The target is Coenzyme PQQ synthesis D from Desulfocurvibacter africanus.

Target sequence: MRLSKRNTVTHPQLSRKEALAYKPVISREVMTERTEAGLVRILYPIAIKPWLAGLAKRLSLKDQKSMLRTLELDAMGSTVWDWLDGHNTVHGLATKLAEHYGLHEREAEVSMSAFLRELGRRGIIGLAR

Starting minibinder sequence: GVFKFKYVEYPGGFKSDEEFKKAAKELLKKAEKNPEAAFELILLFANNEDEEEAKKIYEKFFA

The predicted pose of the binder on its target:
């Protein structure tokens, strides 16, 4: 009788592998422009705070346009922005980053995941399967 | 440590602190006679993560 199945139990790598398989997609709610140096600026909407929404209603003001913020990326982030086509996985993007800039694969993976998380937190990207 | 992407963030679609300050100054001039301008001024500071200043403006024009 064998008990050699211990390694068939789910490992963190399998869960990590699944998380890395998502494909970032740029939100249709954002607008972009480029600086003279070629850096990407992303204009994205933010939600009005509840106490300000209450004030607008009290003043009988019409609905305000979505409030905007501008996120200006550095050169590396601007390069990655051009790769966000909805077809590259997070893993694939990290591999491209490592090859493009001569980075260690693990460092590129950690940095890419953190960057994409920050874009996701702002609603600039979503993740597709 | 690990390499980090760098970026800069601006409120209201502005490209510099000078643009922000100019917009705030123009809204302040209108705020005495225009409640919508006063509200937009509050929004401008709240979106710049300056909640304290936004509340001061509220107290000045609406309290």

Every structure here was predicted, and every verdict on binding was computed from those structures rather than measured.

The first candidate, V2→N + F39→V, was predicted to bind worse than the starting design. The binder's V2 had only grazed target E107, while its F39, on the second helix, had rested against target L52, L55, A56, L59 and L61. Valine may have been too small for that greasy patch, but the candidate could not be placed reliably, and neither swap could be blamed alone.

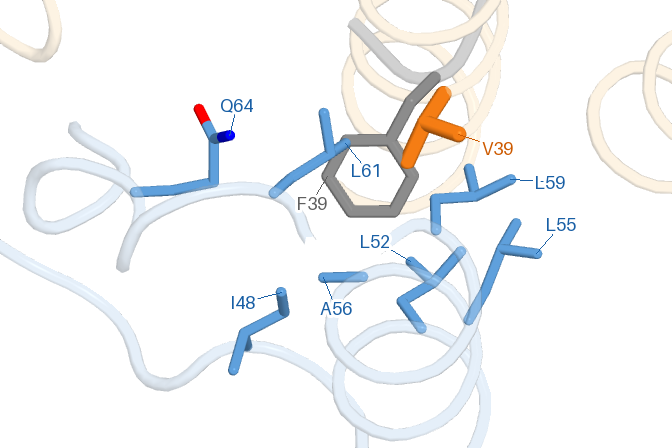
F39→V overlaid on the earlier pose near target L52, L55 and L59, with the old side chain gray, the new one orange and target residues blue. Only one of the repeated predictions is pictured each time, with dashes for its possible hydrogen bonds; the text goes by what most predictions agree on, which may be fewer bonds.

Under E9→W, the modelled interface became weaker. On the binder's first strand, E9 had hydrogen-bonded to target Y44 and formed salt bridges with R69 and R122. Tryptophan lay against Y44, R69 and L71 but lost those polar links, suggesting that bulk could not replace negative charge here.

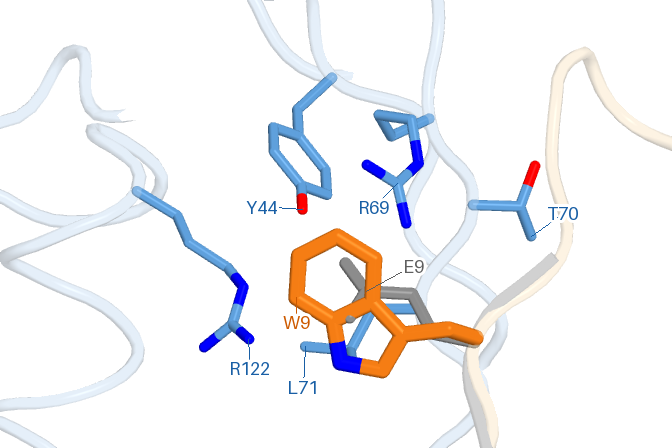
E9→W among target Y44, R69, L71 and R122.

Swapped into the starting design, E49→D left predicted binding essentially unaltered. The binder's loop glutamate had only brushed target R69, and the shorter aspartate formed a salt bridge with it. Elsewhere, binder Y58 lost its hydrogen bond to target R58, possibly offsetting the gain.

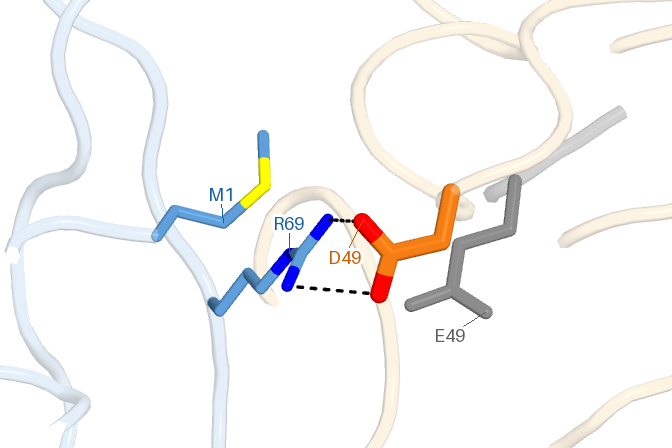
E49→D with target M1 and R69.

F39→W yielded a binder expected to grip about as firmly as the starting design. The larger ring still met target L52, L55, A56 and L61, though no longer L59. The patch apparently accepted a bigger aromatic without rewarding it.

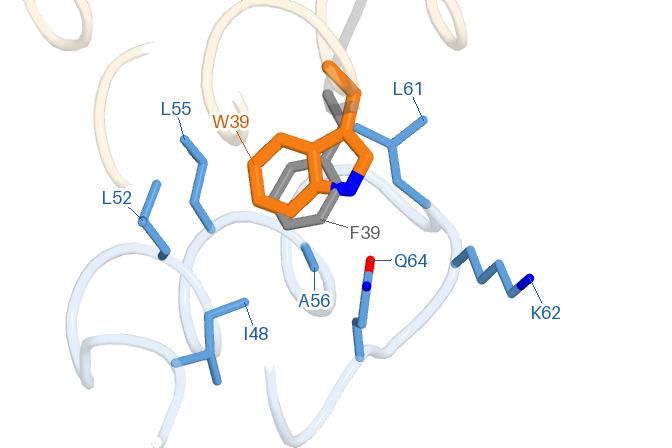
F39→W against target L52, L55, A56 and L61.

Carrying F3→Y + I42→A, the binder was predicted to bind much as before. In the opening loop, tyrosine kept the contact with target M76 and added a hydrogen bond to D74. On the second helix, alanine gave up isoleucine's packing against target W51 and scarcely reached L52. A gain and a loss may have cancelled.

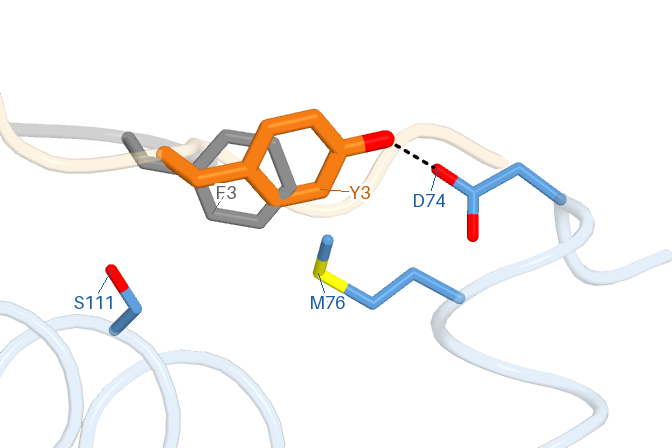
F3→Y near target D74, M76 and S111.

For F5→Y + E49→I, expected binding was far weaker than the starting design's. The binder's loop residue F5 had nestled among target M76, G77, V80, L97, S111 and F115. A hydroxyl might have suited that largely nonpolar pocket poorly, while isoleucine removed a negative charge near target R69. With no trustworthy pose, the cause stayed uncertain.

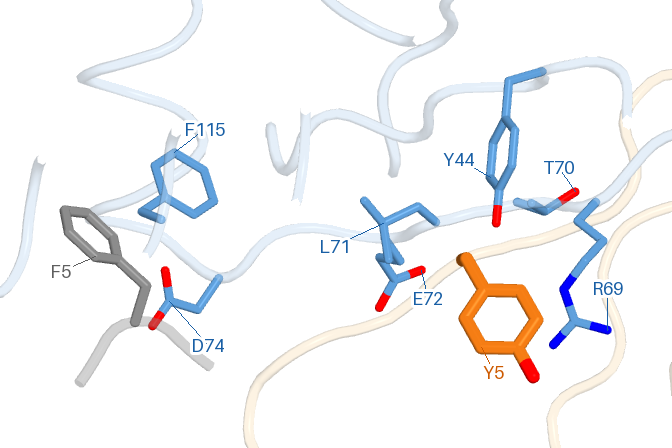
F5→Y overlaid on the earlier pose, with target residues including L71, D74 and F115.

V8→N + E36→Y made no real difference to predicted binding. The binder's strand position 8 paired with target E72 through the backbone, which asparagine did just as valine had. On the second helix, tyrosine reached target L59 as well as L61, without evident benefit.

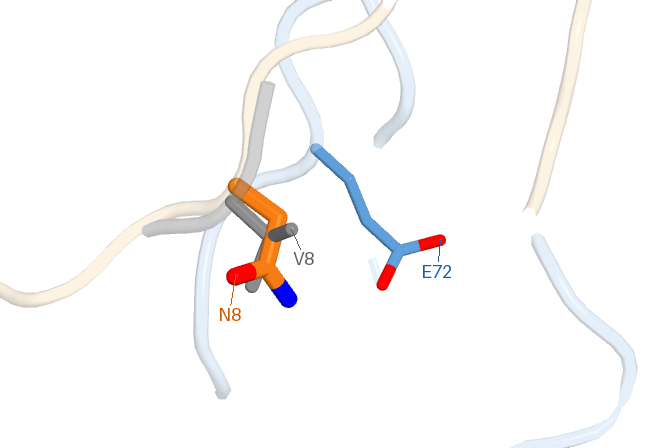
V8→N beside target E72.

Under E9→V + F39→L, the computed interface weakened, and the pose was too uncertain to read contacts from. Valine could not supply E9's salt bridges to the target arginines, and leucine lacked the ring that had covered the target's leucine patch. Either loss could have mattered.

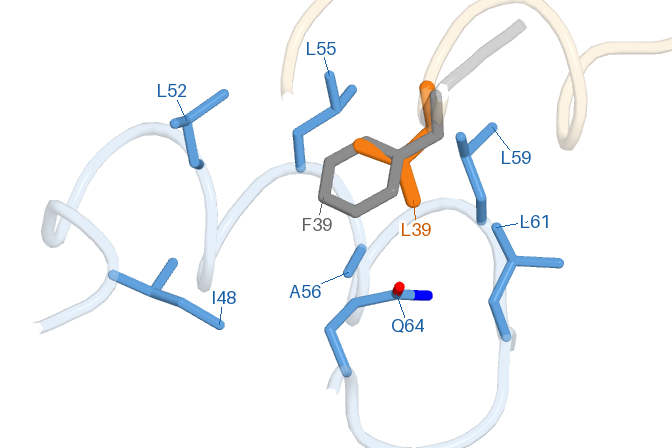
F39→L near target L52, L55, A56, L59 and L61.

Introducing V8→T + A46→D boosted predicted binding. Threonine kept the backbone pairing with target E72. On the binder's second helix, A46 had hardly reached target K49 and L52, whereas aspartate pressed against both and formed a salt bridge with K49, which binder E51 relinquished. Binder Y7 also gained contact with target F115 and E118. The new charge pair was a plausible cause, though never tested alone. Both swaps were carried forward into the best design so far.

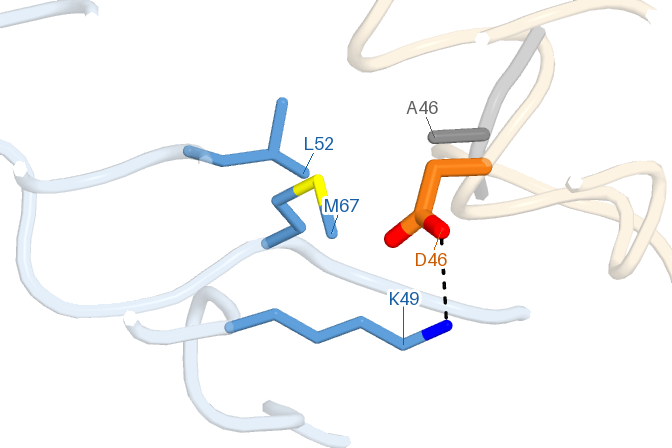
A46→D with target K49, L52 and M67.

Y7→R + L43→F yielded a binder predicted to hold far less firmly than the best design so far. On the binder's strand, Y7 had lain against target L71, L73, F115 and E118. Arginine kept only L71 and brought a positive charge close to R122, probably causing repulsion. On the second helix, phenylalanine at 43 traded target L52 for I48, which may also have contributed.

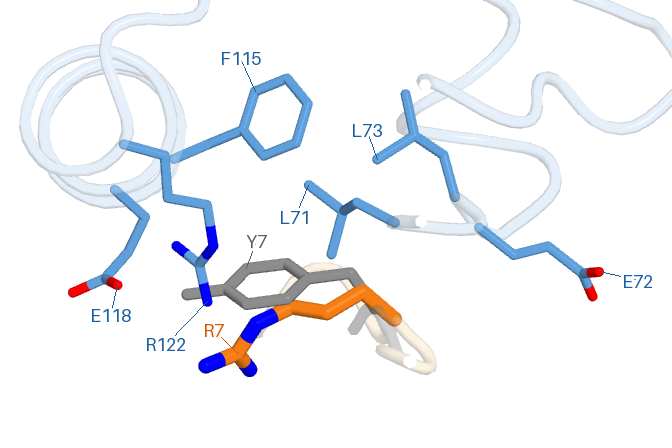
Y7→R among target L71, L73, F115, E118 and R122.

Carrying E9→Y, the binder bound far worse in the model than the best design so far. Tyrosine hydrogen-bonded to target R69, but the salt bridges and the contacts with Y44 and L71 disappeared. A neutral hydroxyl seemed a poor substitute for a carboxylate between arginines.

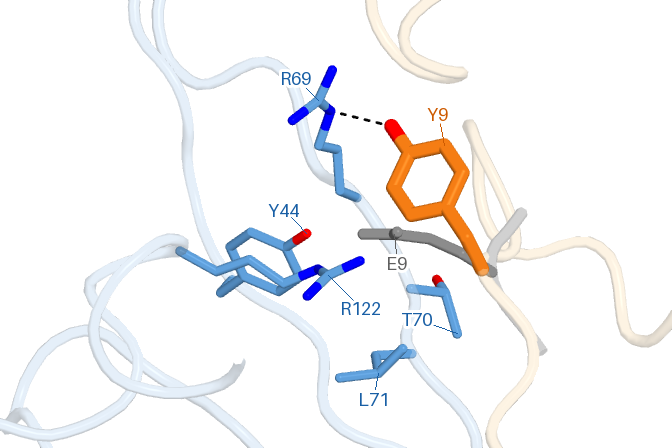
E9→Y near target Y44, R69, L71 and R122.

For F39→Y, binding was expected to be stronger than that of the best design so far. Tyrosine preserved all of phenylalanine's packing and added a hydrogen bond to the backbone of target L52. That bond, gained without sacrificing any of the patch, likely explained why tyrosine helped where tryptophan had not. The swap was kept.

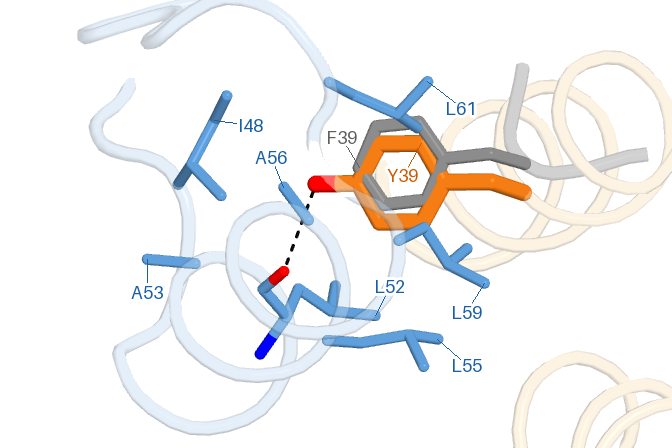
F39→Y against target L52, L55, A56, L59 and L61.

F5→G + F62→Y left predicted binding level with the best design so far. Glycine made no lasting target contact, vacating the pocket around M76 and F115. On the binder's third helix, tyrosine at 62 still touched target L55 and L59. The contacts did not explain why losing F5 cost so little.

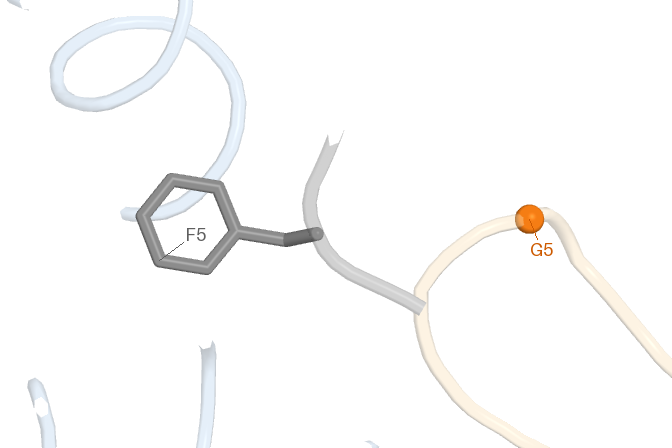
F5→G, with the old binder overlaid on the new pose and no target residue near enough to draw.

Under E9→S + E36→F, the predicted interface became much weaker than that of the best design so far. Serine, short and uncharged, only skimmed target Y44, R69, T70 and L71, while phenylalanine touched L61 as glutamate had. Given the earlier swaps at binder position 9, the missing carboxylate was the likelier cause.

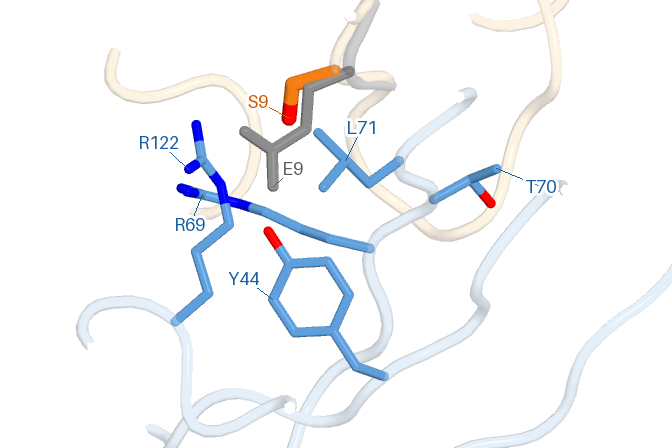
E9→S near target Y44, R69, L71 and R122.

Swapped into the best design so far, K55→R did not appreciably alter computed binding. On the binder's third helix, both long, positive side chains leaned on target W51, so the exchange preserved the local chemistry.

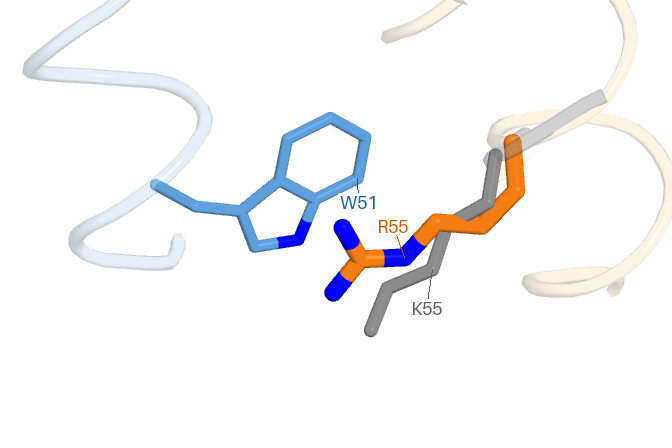
K55→R beside target W51.

K6→N + Y10→R yielded a binder predicted to grip more firmly than the best design so far. Asparagine, in the loop before the binder's first strand, kept lysine's backbone hydrogen bonds and packing with target D74. Arginine, on that strand, kept the backbone pairing with target T70. These unchanged contacts did not account for the gain, and neither swap could be credited alone. Both were carried forward.

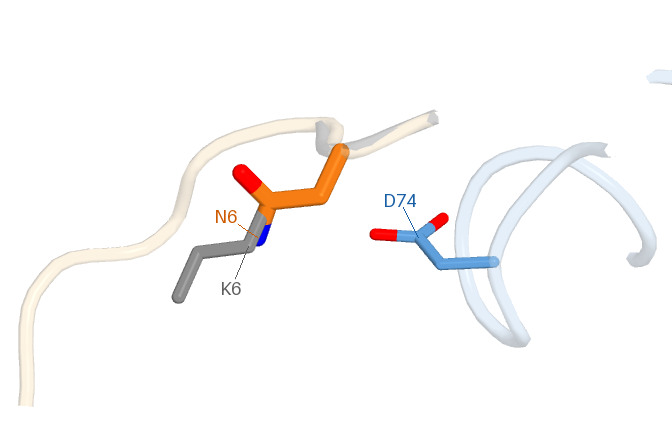
K6→N beside target D74.

Carrying E9→L + L43→I, the binder was expected to bind worse than the best design so far. Leucine touched target R69, L71 and R122 but lost the hydrogen bond to Y44 and the salt bridge to R122. Isoleucine at binder position 43 kept target L52 and M67 but lost I48. Nonpolar contact again seemed unable to replace the acid, though both swaps may have cost something.

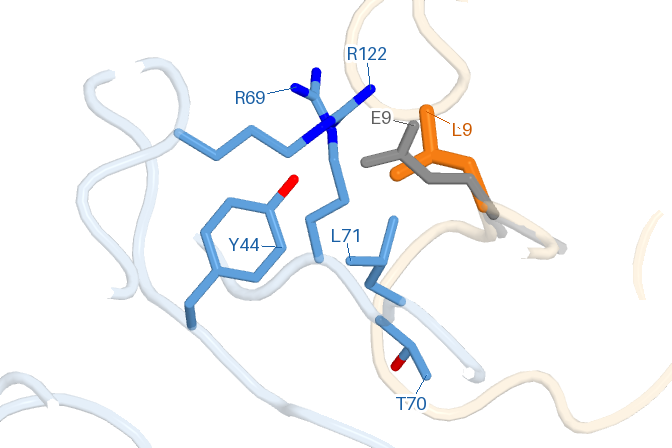
E9→L among target Y44, R69, L71 and R122.

The best design overall combined K6→N + V8→T + Y10→R + F39→Y + A46→D. It had a confidently modelled interface and was predicted to bind far better than the starting design.

Final sequence: GVFKFNYTERPGGFKSDEEFKKAAKELLKKAEKNPEAAYELILLFDNNEDEEEAKKIYEKFFA

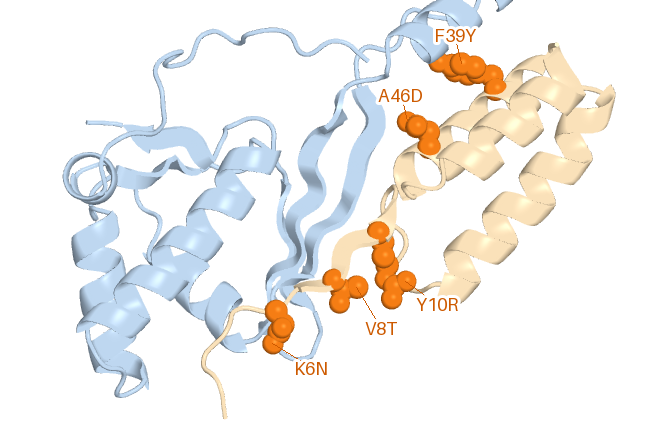
The whole final complex, with the target pale blue, the binder pale orange and the side chains that differ from the start as orange spheres.

For this target, the predictions favored a binder whose residues 6, 8, 10 and 12 paired through the backbone with target D74, E72, T70 and L68. Side chains at 6, 8 and 10 could vary without breaking that pairing. The clearest preference was for glutamate at binder position 9, facing target Y44, R69 and R122: every candidate that replaced it fared worse, whether the newcomer was aromatic, aliphatic or small and polar. Nearby, the predictions favored keeping Y7 against target L71 and L73 and avoiding positive charge beside R122.

On the binder's second helix, they favored an aromatic at 39 over the target's leucine patch, best of all a tyrosine bonded to the backbone of L52. The favored design also had leucine at 43 against target I48, L52 and M67, and aspartate at 46 facing target K49. Smaller aliphatic residues at 39 and replacements at 43 appeared only in weaker candidates, though always alongside another swap. Binder Y58 and F62 covered target W51, L55 and L59. Binder F5 filled a nonpolar pocket, but its necessity remained unclear, since a candidate with glycine there held level while one with tyrosine fell sharply.